Student: How does a binder grip an exposed strand, with backbone groups to pair, greasy side chains to cover and charges nearby?

Tutor: That is the problem posed by this Shewanella protein, the product of a DNA damage-inducible gene in the SOS regulon, dependent on cyclic AMP and H-NS. Every structure and outcome here is computed, not measured.

Student: The target sequence is: MAVITQFVVVRDGVEKMTFTSKKEADAYDKMLDIADSLIPFIDNAECGLDEATTEKLAFYFATHKDDLSSLLKGTSPNVATAPVKKAARKAAEND

Our starting minibinder, the first parent, is: ENWREVVREELEKWPYHPGIIVVLEDEGYRAHIFEPRGEDWYRVLLFKDGKLVKELTLDKSYGVYDEESAQRLFREVIEEWKASQ

This is the structural model for those sequences.
């Protein structure tokens, strides 16, 4: 019988998610750290958001941090605007 | 069972909050490895048939990086406990 091994991500004594891979658990744990840091940052915008909305935004930004980082540097994730139109679509050229 | 209460108490009584708990089970043995955030040590609780039989604190240099290293530590702690009986 194989040893059963689980990696459980915990916050404030509460089990949040269980993984069979340490790598996945670490990634989720780090994503939650980023979201926690973003909450006060978003609150400082003083948009009058309720707590649930602020948390949802923080989680969204943390989950999509690479895209967010690109946007902040002036590079679009849709990158059709990066260095030049890269949409090598024949339709766009010929039609 | 007794291990559930012990684990819950461990999670609640420290100012640290482990980001990840490694849970291992084999043949009546159960271990919980607590990896506290921002510290350089692991906390290990070993249970046999639901009863706490060994606990220790290890330096993170022992290296619990994946399933294999976690399972190695699990077996080592079991063997150390058996040798002490």
């Amino acid at each position: 019988m194989a040893v059963i091994t689980q990696f459980v991500v915990v916050r404030d004594g509460v089990e949040k998610m269980t993984f069979t891979s340490k790598k996945e658990a670490d990634a989720y744990d780090k994503m939650l750290d980023i979201a926690d840091s973003l909450i006060p940052f978003i609150d400082n915008a003083e948009c009058g958001l309720d707590e649930a909305t602020t948390e949802k935004l923080a989680f969204y930004f943390a989950t999509h941090k690479d895209d967010l980082s690109s946007l902040l540097k002036g590079t679009s994730p849709n990158v059709a605007t990066a260095p030049v139109k890269k949409a090598a679509r024949k339709a766009a050229e010929n039609d | 069972e007794n291990w559930r209460e012990v684990v819950r108490e461990e999670l609640e009584k420290w100012p640290y909050h482990p980001g990840i708990i490694v849970v291992l089970e084999d043949e009546g043995y159960r271990a919980h490895i607590f990896e506290p955030r921002g510290e350089d040590w692991y906390r290990v609780l070993l249970f046999k048939d639901g009863k706490l039989v060994k606990e220790l604190t290890l330096d993170k240099s022992y290296g619990v990086y994946d399933e294999e290293s976690a399972q190695r530590l699990f077996r080592e702690v079991i063997e150390e406990w058996k040798a002490s009986q």

How do they meet?

Tutor: The binder's first strand pairs with target Ile4, Gln6, Val8 and Val10, while binder Glu35 and Arg37 reach charges on a target helix. All replacements are in the binder.

Student: Can the variant with Val23 to Ser and Glu67 to Phe out-bind the parent?

Tutor: No, it is predicted to fall far short. Ser23 keeps the backbone bond to target Gln6, and Phe67, in the second helix, still meets target Thr5. The contacts don't explain it, though serine favors strands less than valine.

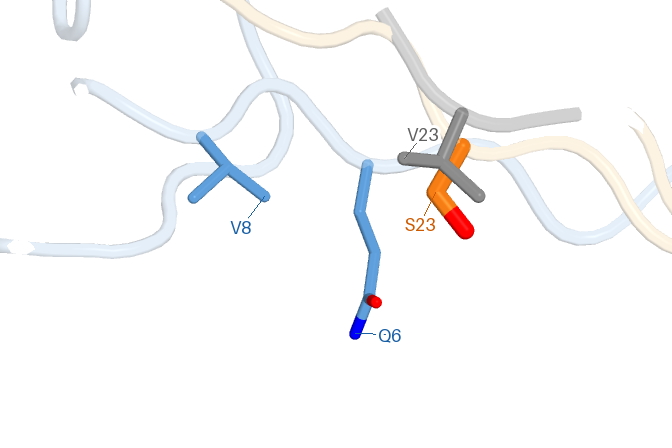
Val23 to Ser near target Gln6 and Val8, with the old side chain gray, the new orange and the target blue. Throughout, dashed lines are the polar contacts of just the one model drawn; the text follows the consensus of the predictions, so the two can differ.

Student: Do Glu25 to Pro and Glu67 to Trp cost us binding?

Tutor: Yes, a great deal, by prediction. Trp67 still touches target Thr5, but proline lacks an amide hydrogen, and position 25 loses its backbone bond to target Ile4. The pose shifts, also unpairing target Val10.

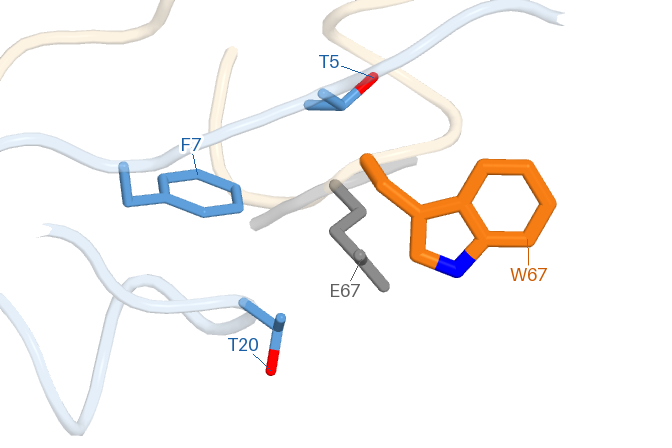
Glu67 to Trp near target Thr5, Phe7 and Thr20.

Student: With Leu11 to Asn and Glu67 to Ile, does the binder hold more tightly?

Tutor: Seemingly not; its modelled grip loosens. The pose differs, and these positions leave target Val10 and Thr5, respectively. Polar asparagine may poorly replace the first helix's leucine against a valine.

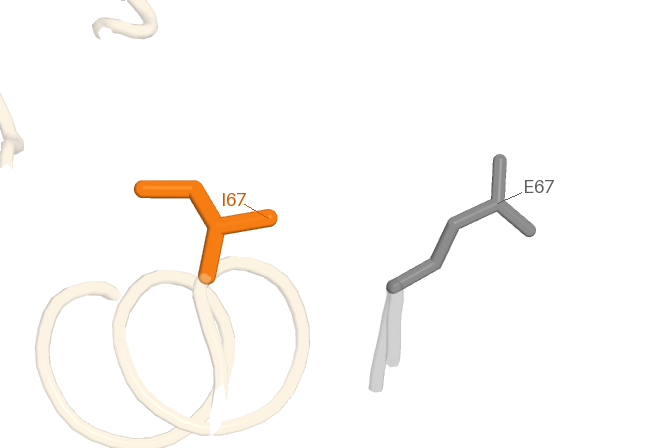
Glu67 to Ile, with the old binder laid onto the new pose.

Student: Does the variant with Gly19 to Val and Tyr65 to Lys bind less well?

Tutor: No, it is predicted to bind better, and becomes the parent. Val19 keeps the backbone bond to target Val10, loop position 65 still only grazes target Lys22, and binder Ile20 leaves target Phe7. No new contact explains the gain; valine may stiffen the strand.

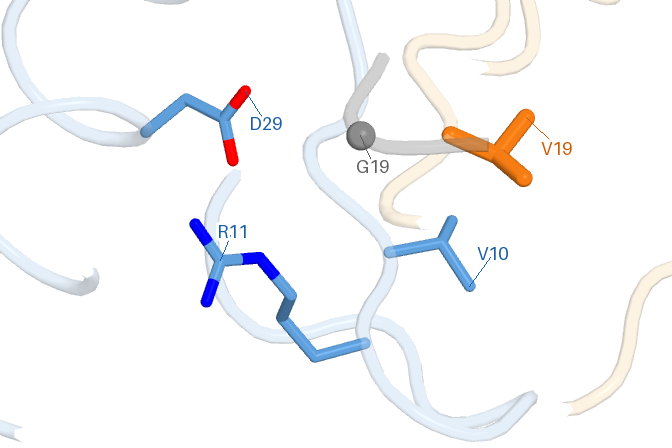
Gly19 to Val near target Val10, Arg11 and Asp29.

Student: Do Arg37 to Ala and Gln71 to Ala strengthen the hold?

Tutor: No, computed binding gets much weaker. Loop residue Arg37 sat near target Arg11, a like charge, but formed salt bridges with target Asp29 and Asp33. Gln71, in the second helix, hydrogen-bonded to target Thr5 and covered Val3. Alanines give up nearly all of this.

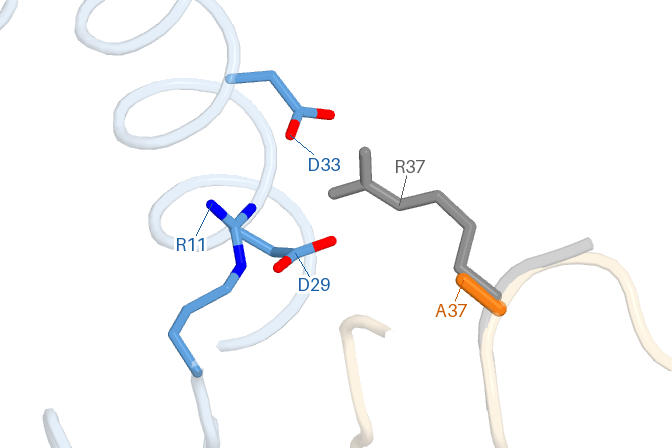
Arg37 to Ala near target Arg11, Asp29 and Asp33.

Student: Is binding diminished by Val23 to Pro and Arg37 to Lys?

Tutor: Yes, sharply, in the prediction. Lysine preserves the salt bridges, so suspicion falls on proline interrupting the strand. The pose shifts, and backbone bonds to target Gln6, Val8 and Val10 disappear.

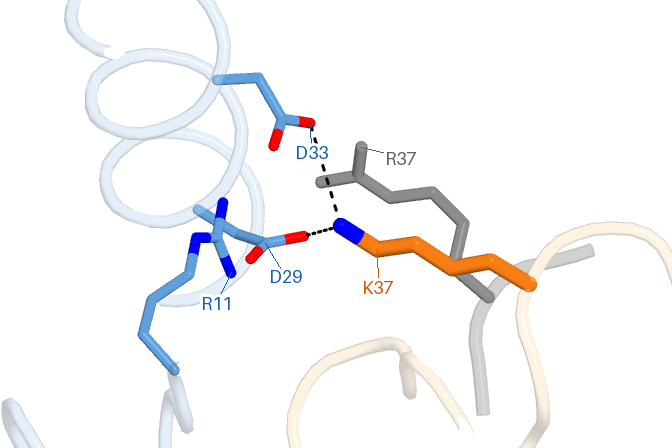
Arg37 to Lys near target Arg11, Asp29 and Asp33.

Student: Can Asp66 to Pro with Phe74 to Trp beat the parent?

Tutor: No, the prediction falls far short. Loop position 66 loses its faint touch on target Phe7 and Lys22. In the second helix, Trp74 only brushes target Val3, which phenylalanine covered. Pairing with target Ile4 and Val10 also goes, so extra bulk or a constrained loop may disturb the fit.

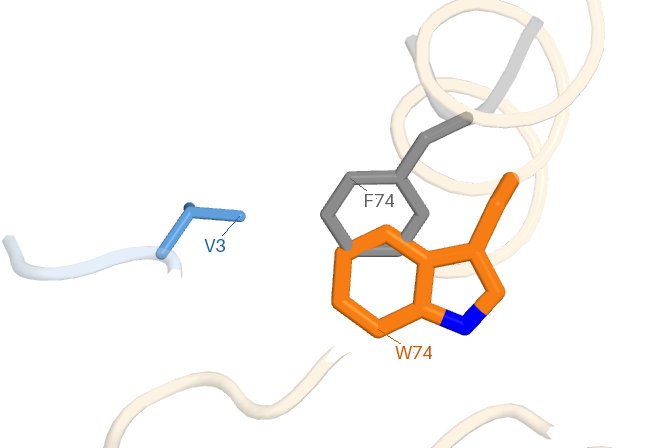
Phe74 to Trp near target Val3.

Student: Do Leu11 to Val and Glu35 to Asn cost anything?

Tutor: Yes, predicted binding drops steeply, and no reliable pose emerges. Leu11 lay against target Val10, and Glu35, on the second strand, paired with target Lys22. Shortening one and neutralizing the other could remove both supports, but that is conjecture.

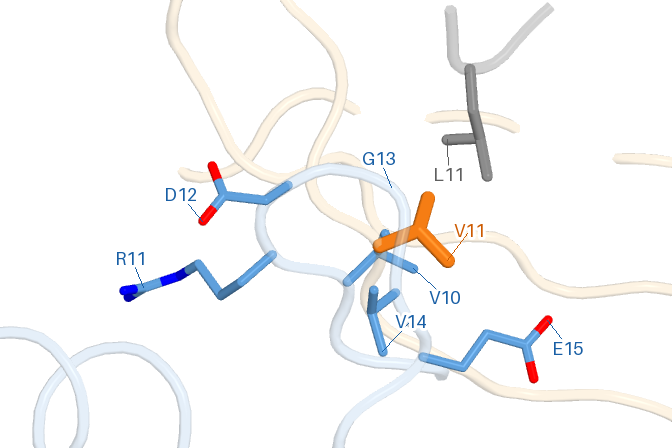
Leu11 to Val, laid onto the earlier pose, near target Val10 through Glu15.

Student: Do Ile20 to Phe and Gln71 to Ile tighten the grip?

Tutor: Seemingly not; the computed grip loosens. Phe20 adds target Val9 to its contacts with Ala25 and Asp26. Ile71 still covers target Val3 but cannot hydrogen-bond to Thr5, and binder Glu35 loses its salt bridge. The polar losses may outweigh the added packing.

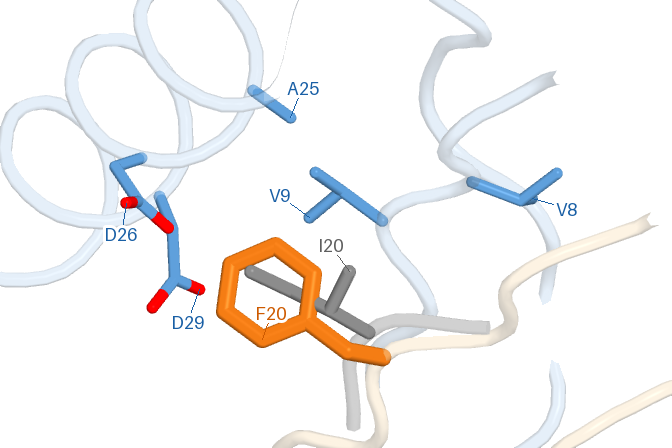
Ile20 to Phe near target Val8, Val9, Ala25, Asp26 and Asp29.

Student: Does the variant with Val23 to Ile and Trp41 to Phe bind less well?

Tutor: No, it binds better by prediction, and is the new parent. Ile23 keeps the backbone bond to target Gln6, and its longer side chain reaches target Val8. That plausibly helps, although position 41, on the third strand and without steady target contact before or after, could act indirectly.

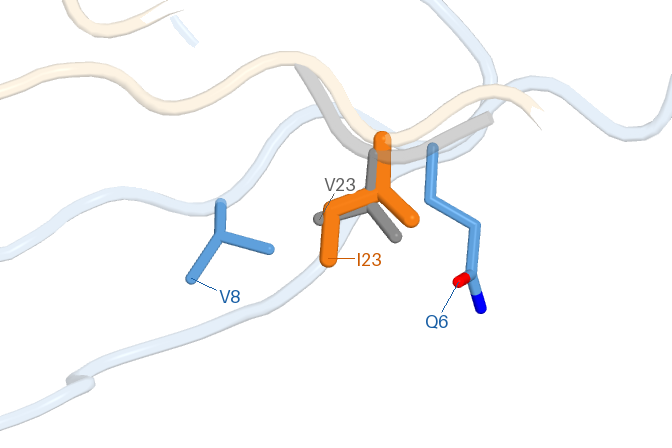
Val23 to Ile near target Gln6 and Val8.

Student: Do Trp14 to Tyr and Pro18 to Met strengthen binding?

Tutor: No, modelled binding stays roughly where it was, so we keep the parent. Loop position 14 stays off the target, while Met18 trades target Arg11 for Phe7, Val9, Ala25 and Asp26. The pose shifts, and new backbone bonds from binder Pro15 and His17 may offset those lost at Val19 and Ile21.

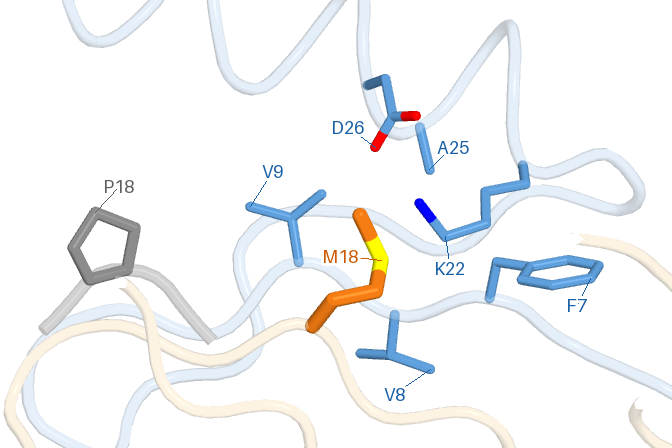
Pro18 to Met near target Phe7, Val9, Ala25 and Asp26, with the old binder laid onto the new pose.

Student: Is binding diminished by Glu67 to Phe and Gln71 to Met?

Tutor: Yes, greatly, as computed. Contacts with target Thr5 and Val3 persist, but methionine drops the hydrogen bond to Thr5. Binder Ile23 and Phe74 also leave target Val8 and Val3. A greasier helix face seems no substitute for the polar pair.

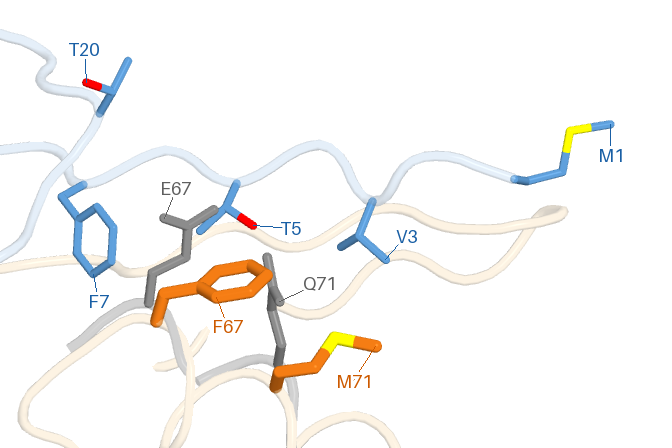
Glu67 to Phe and Gln71 to Met near target Val3, Thr5 and Phe7.

Student: Can Pro15 to Lys with Pro18 to Gln out-bind the parent?

Tutor: No, it is expected to fall short. Position 15 still just skims target Asp12. Gln18 stays against target Arg11 and adds a hydrogen bond to Asp33, but binder Leu11 leaves target Val10. Removing the prolines may slacken this loop.

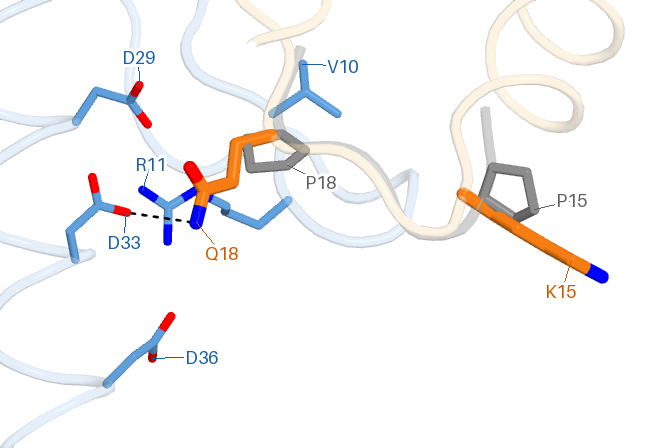
Pro18 to Gln and Pro15 to Lys near target Val10, Arg11 and Asp33.

Student: Do Leu11 to Asp and Leu24 to Phe cost us binding?

Tutor: Yes, the predicted loss is large. Asp11 stays against target Val10 and bonds to the Gly13 backbone, while Phe24 keeps target Val3 but loses Thr5. The pose shifts, unpairing target Val8 and Val10. Either a charge beside valine or a bulky ring on the strand could be responsible.

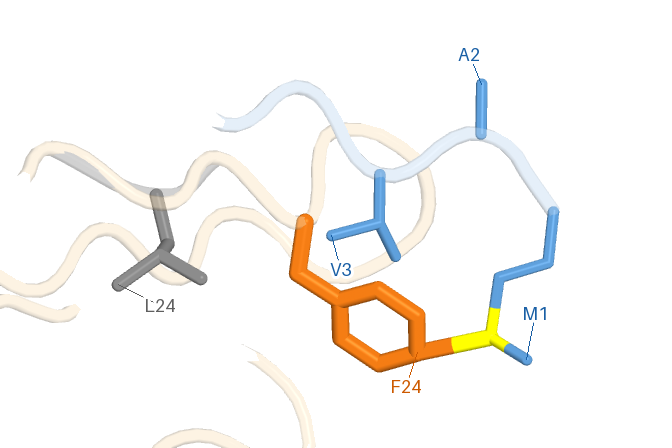
Leu24 to Phe near target Met1, Ala2 and Val3, with the old binder laid onto the new pose.

Student: With Ile20 to Ser and Glu67 to Ala, is the hold tighter?

Tutor: Seemingly not; it loosens in the prediction. Position 20 touches the target only lightly either way, and Ala67 meets target Phe7 instead of Thr5. These small changes explain little, though serine may weaken the strand.

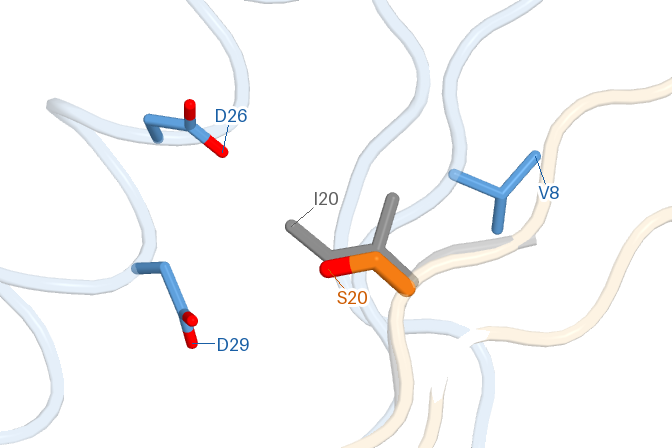
Ile20 to Ser near target Val8, Asp26 and Asp29.

Student: Does the variant with Glu9 to Arg and Pro18 to Gly bind less well?

Tutor: Yes, less well, as modelled. Position 9, in the first helix, stays off the target. Gly18 hardly reaches target Arg11, where proline rested, and binder Leu11 leaves target Val10. Binder His17 gains a hydrogen bond to target Asp12, but loop flexibility may cost more.

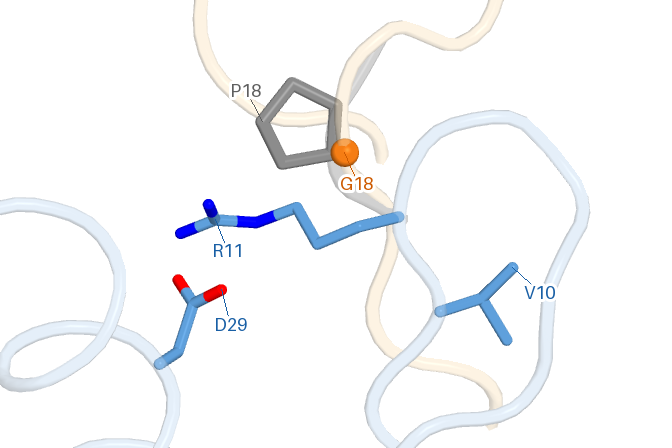
Pro18 to Gly near target Val10, Arg11 and Asp29.

Student: Do Val64 to Ala and Glu67 to His strengthen the hold?

Tutor: No, predicted binding gets far weaker. Loop position 64 loses a glancing contact with target Lys22, and His67 still meets target Thr5. That hardly explains so large a drop.

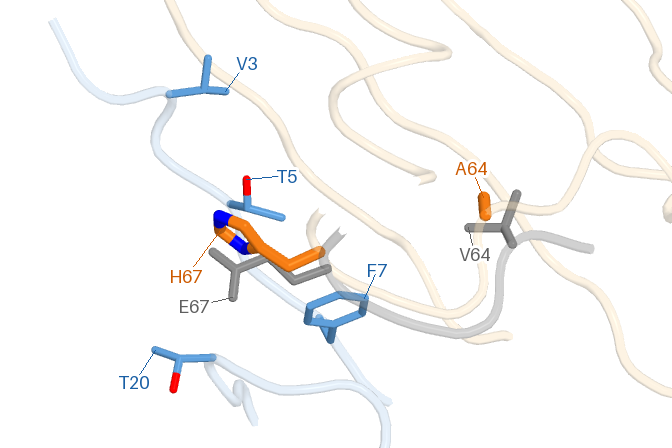
Glu67 to His and Val64 to Ala near target Val3, Thr5, Phe7 and Thr20.

Student: Which design comes out best?

Tutor: The one carrying Gly19 to Val, Tyr65 to Lys, Val23 to Ile and Trp41 to Phe, with a confidently predicted interface: ENWREVVREELEKWPYHPVIIVILEDEGYRAHIFEPRGEDFYRVLLFKDGKLVKELTLDKSYGVKDEESAQRLFREVIEEWKASQ

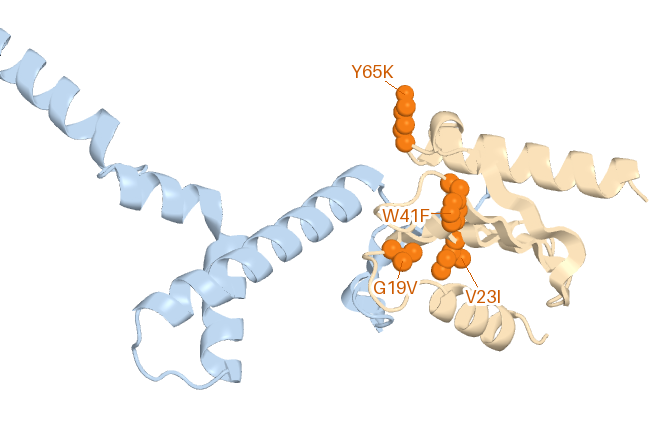
The final complex, with the target pale blue, the binder pale orange and side chains changed from the start as orange spheres.

Student: So what does this target want?

Tutor: The predictions favor an unbroken strand, with binder Val19, Ile21, Ile23 and Glu25 pairing to target Val10, Val8, Gln6 and Ile4. Around it they favor fitted hydrophobic side chains: binder Leu11 on target Val10, Val22 on Phe7, Ile23 on Val8, and Leu24 and Phe74 on Val3. They also favor polar partners: binder Gln71 for target Thr5, an acid at 35 for Lys22, and a positive charge at 37 for Asp29 and Asp33.

Because replacements come in pairs, individual blame remains uncertain. Still, the predictions argue against proline or serine in the pairing strand, bulkier rings at 20, 24 or 74, and replacing Leu11 or Glu67.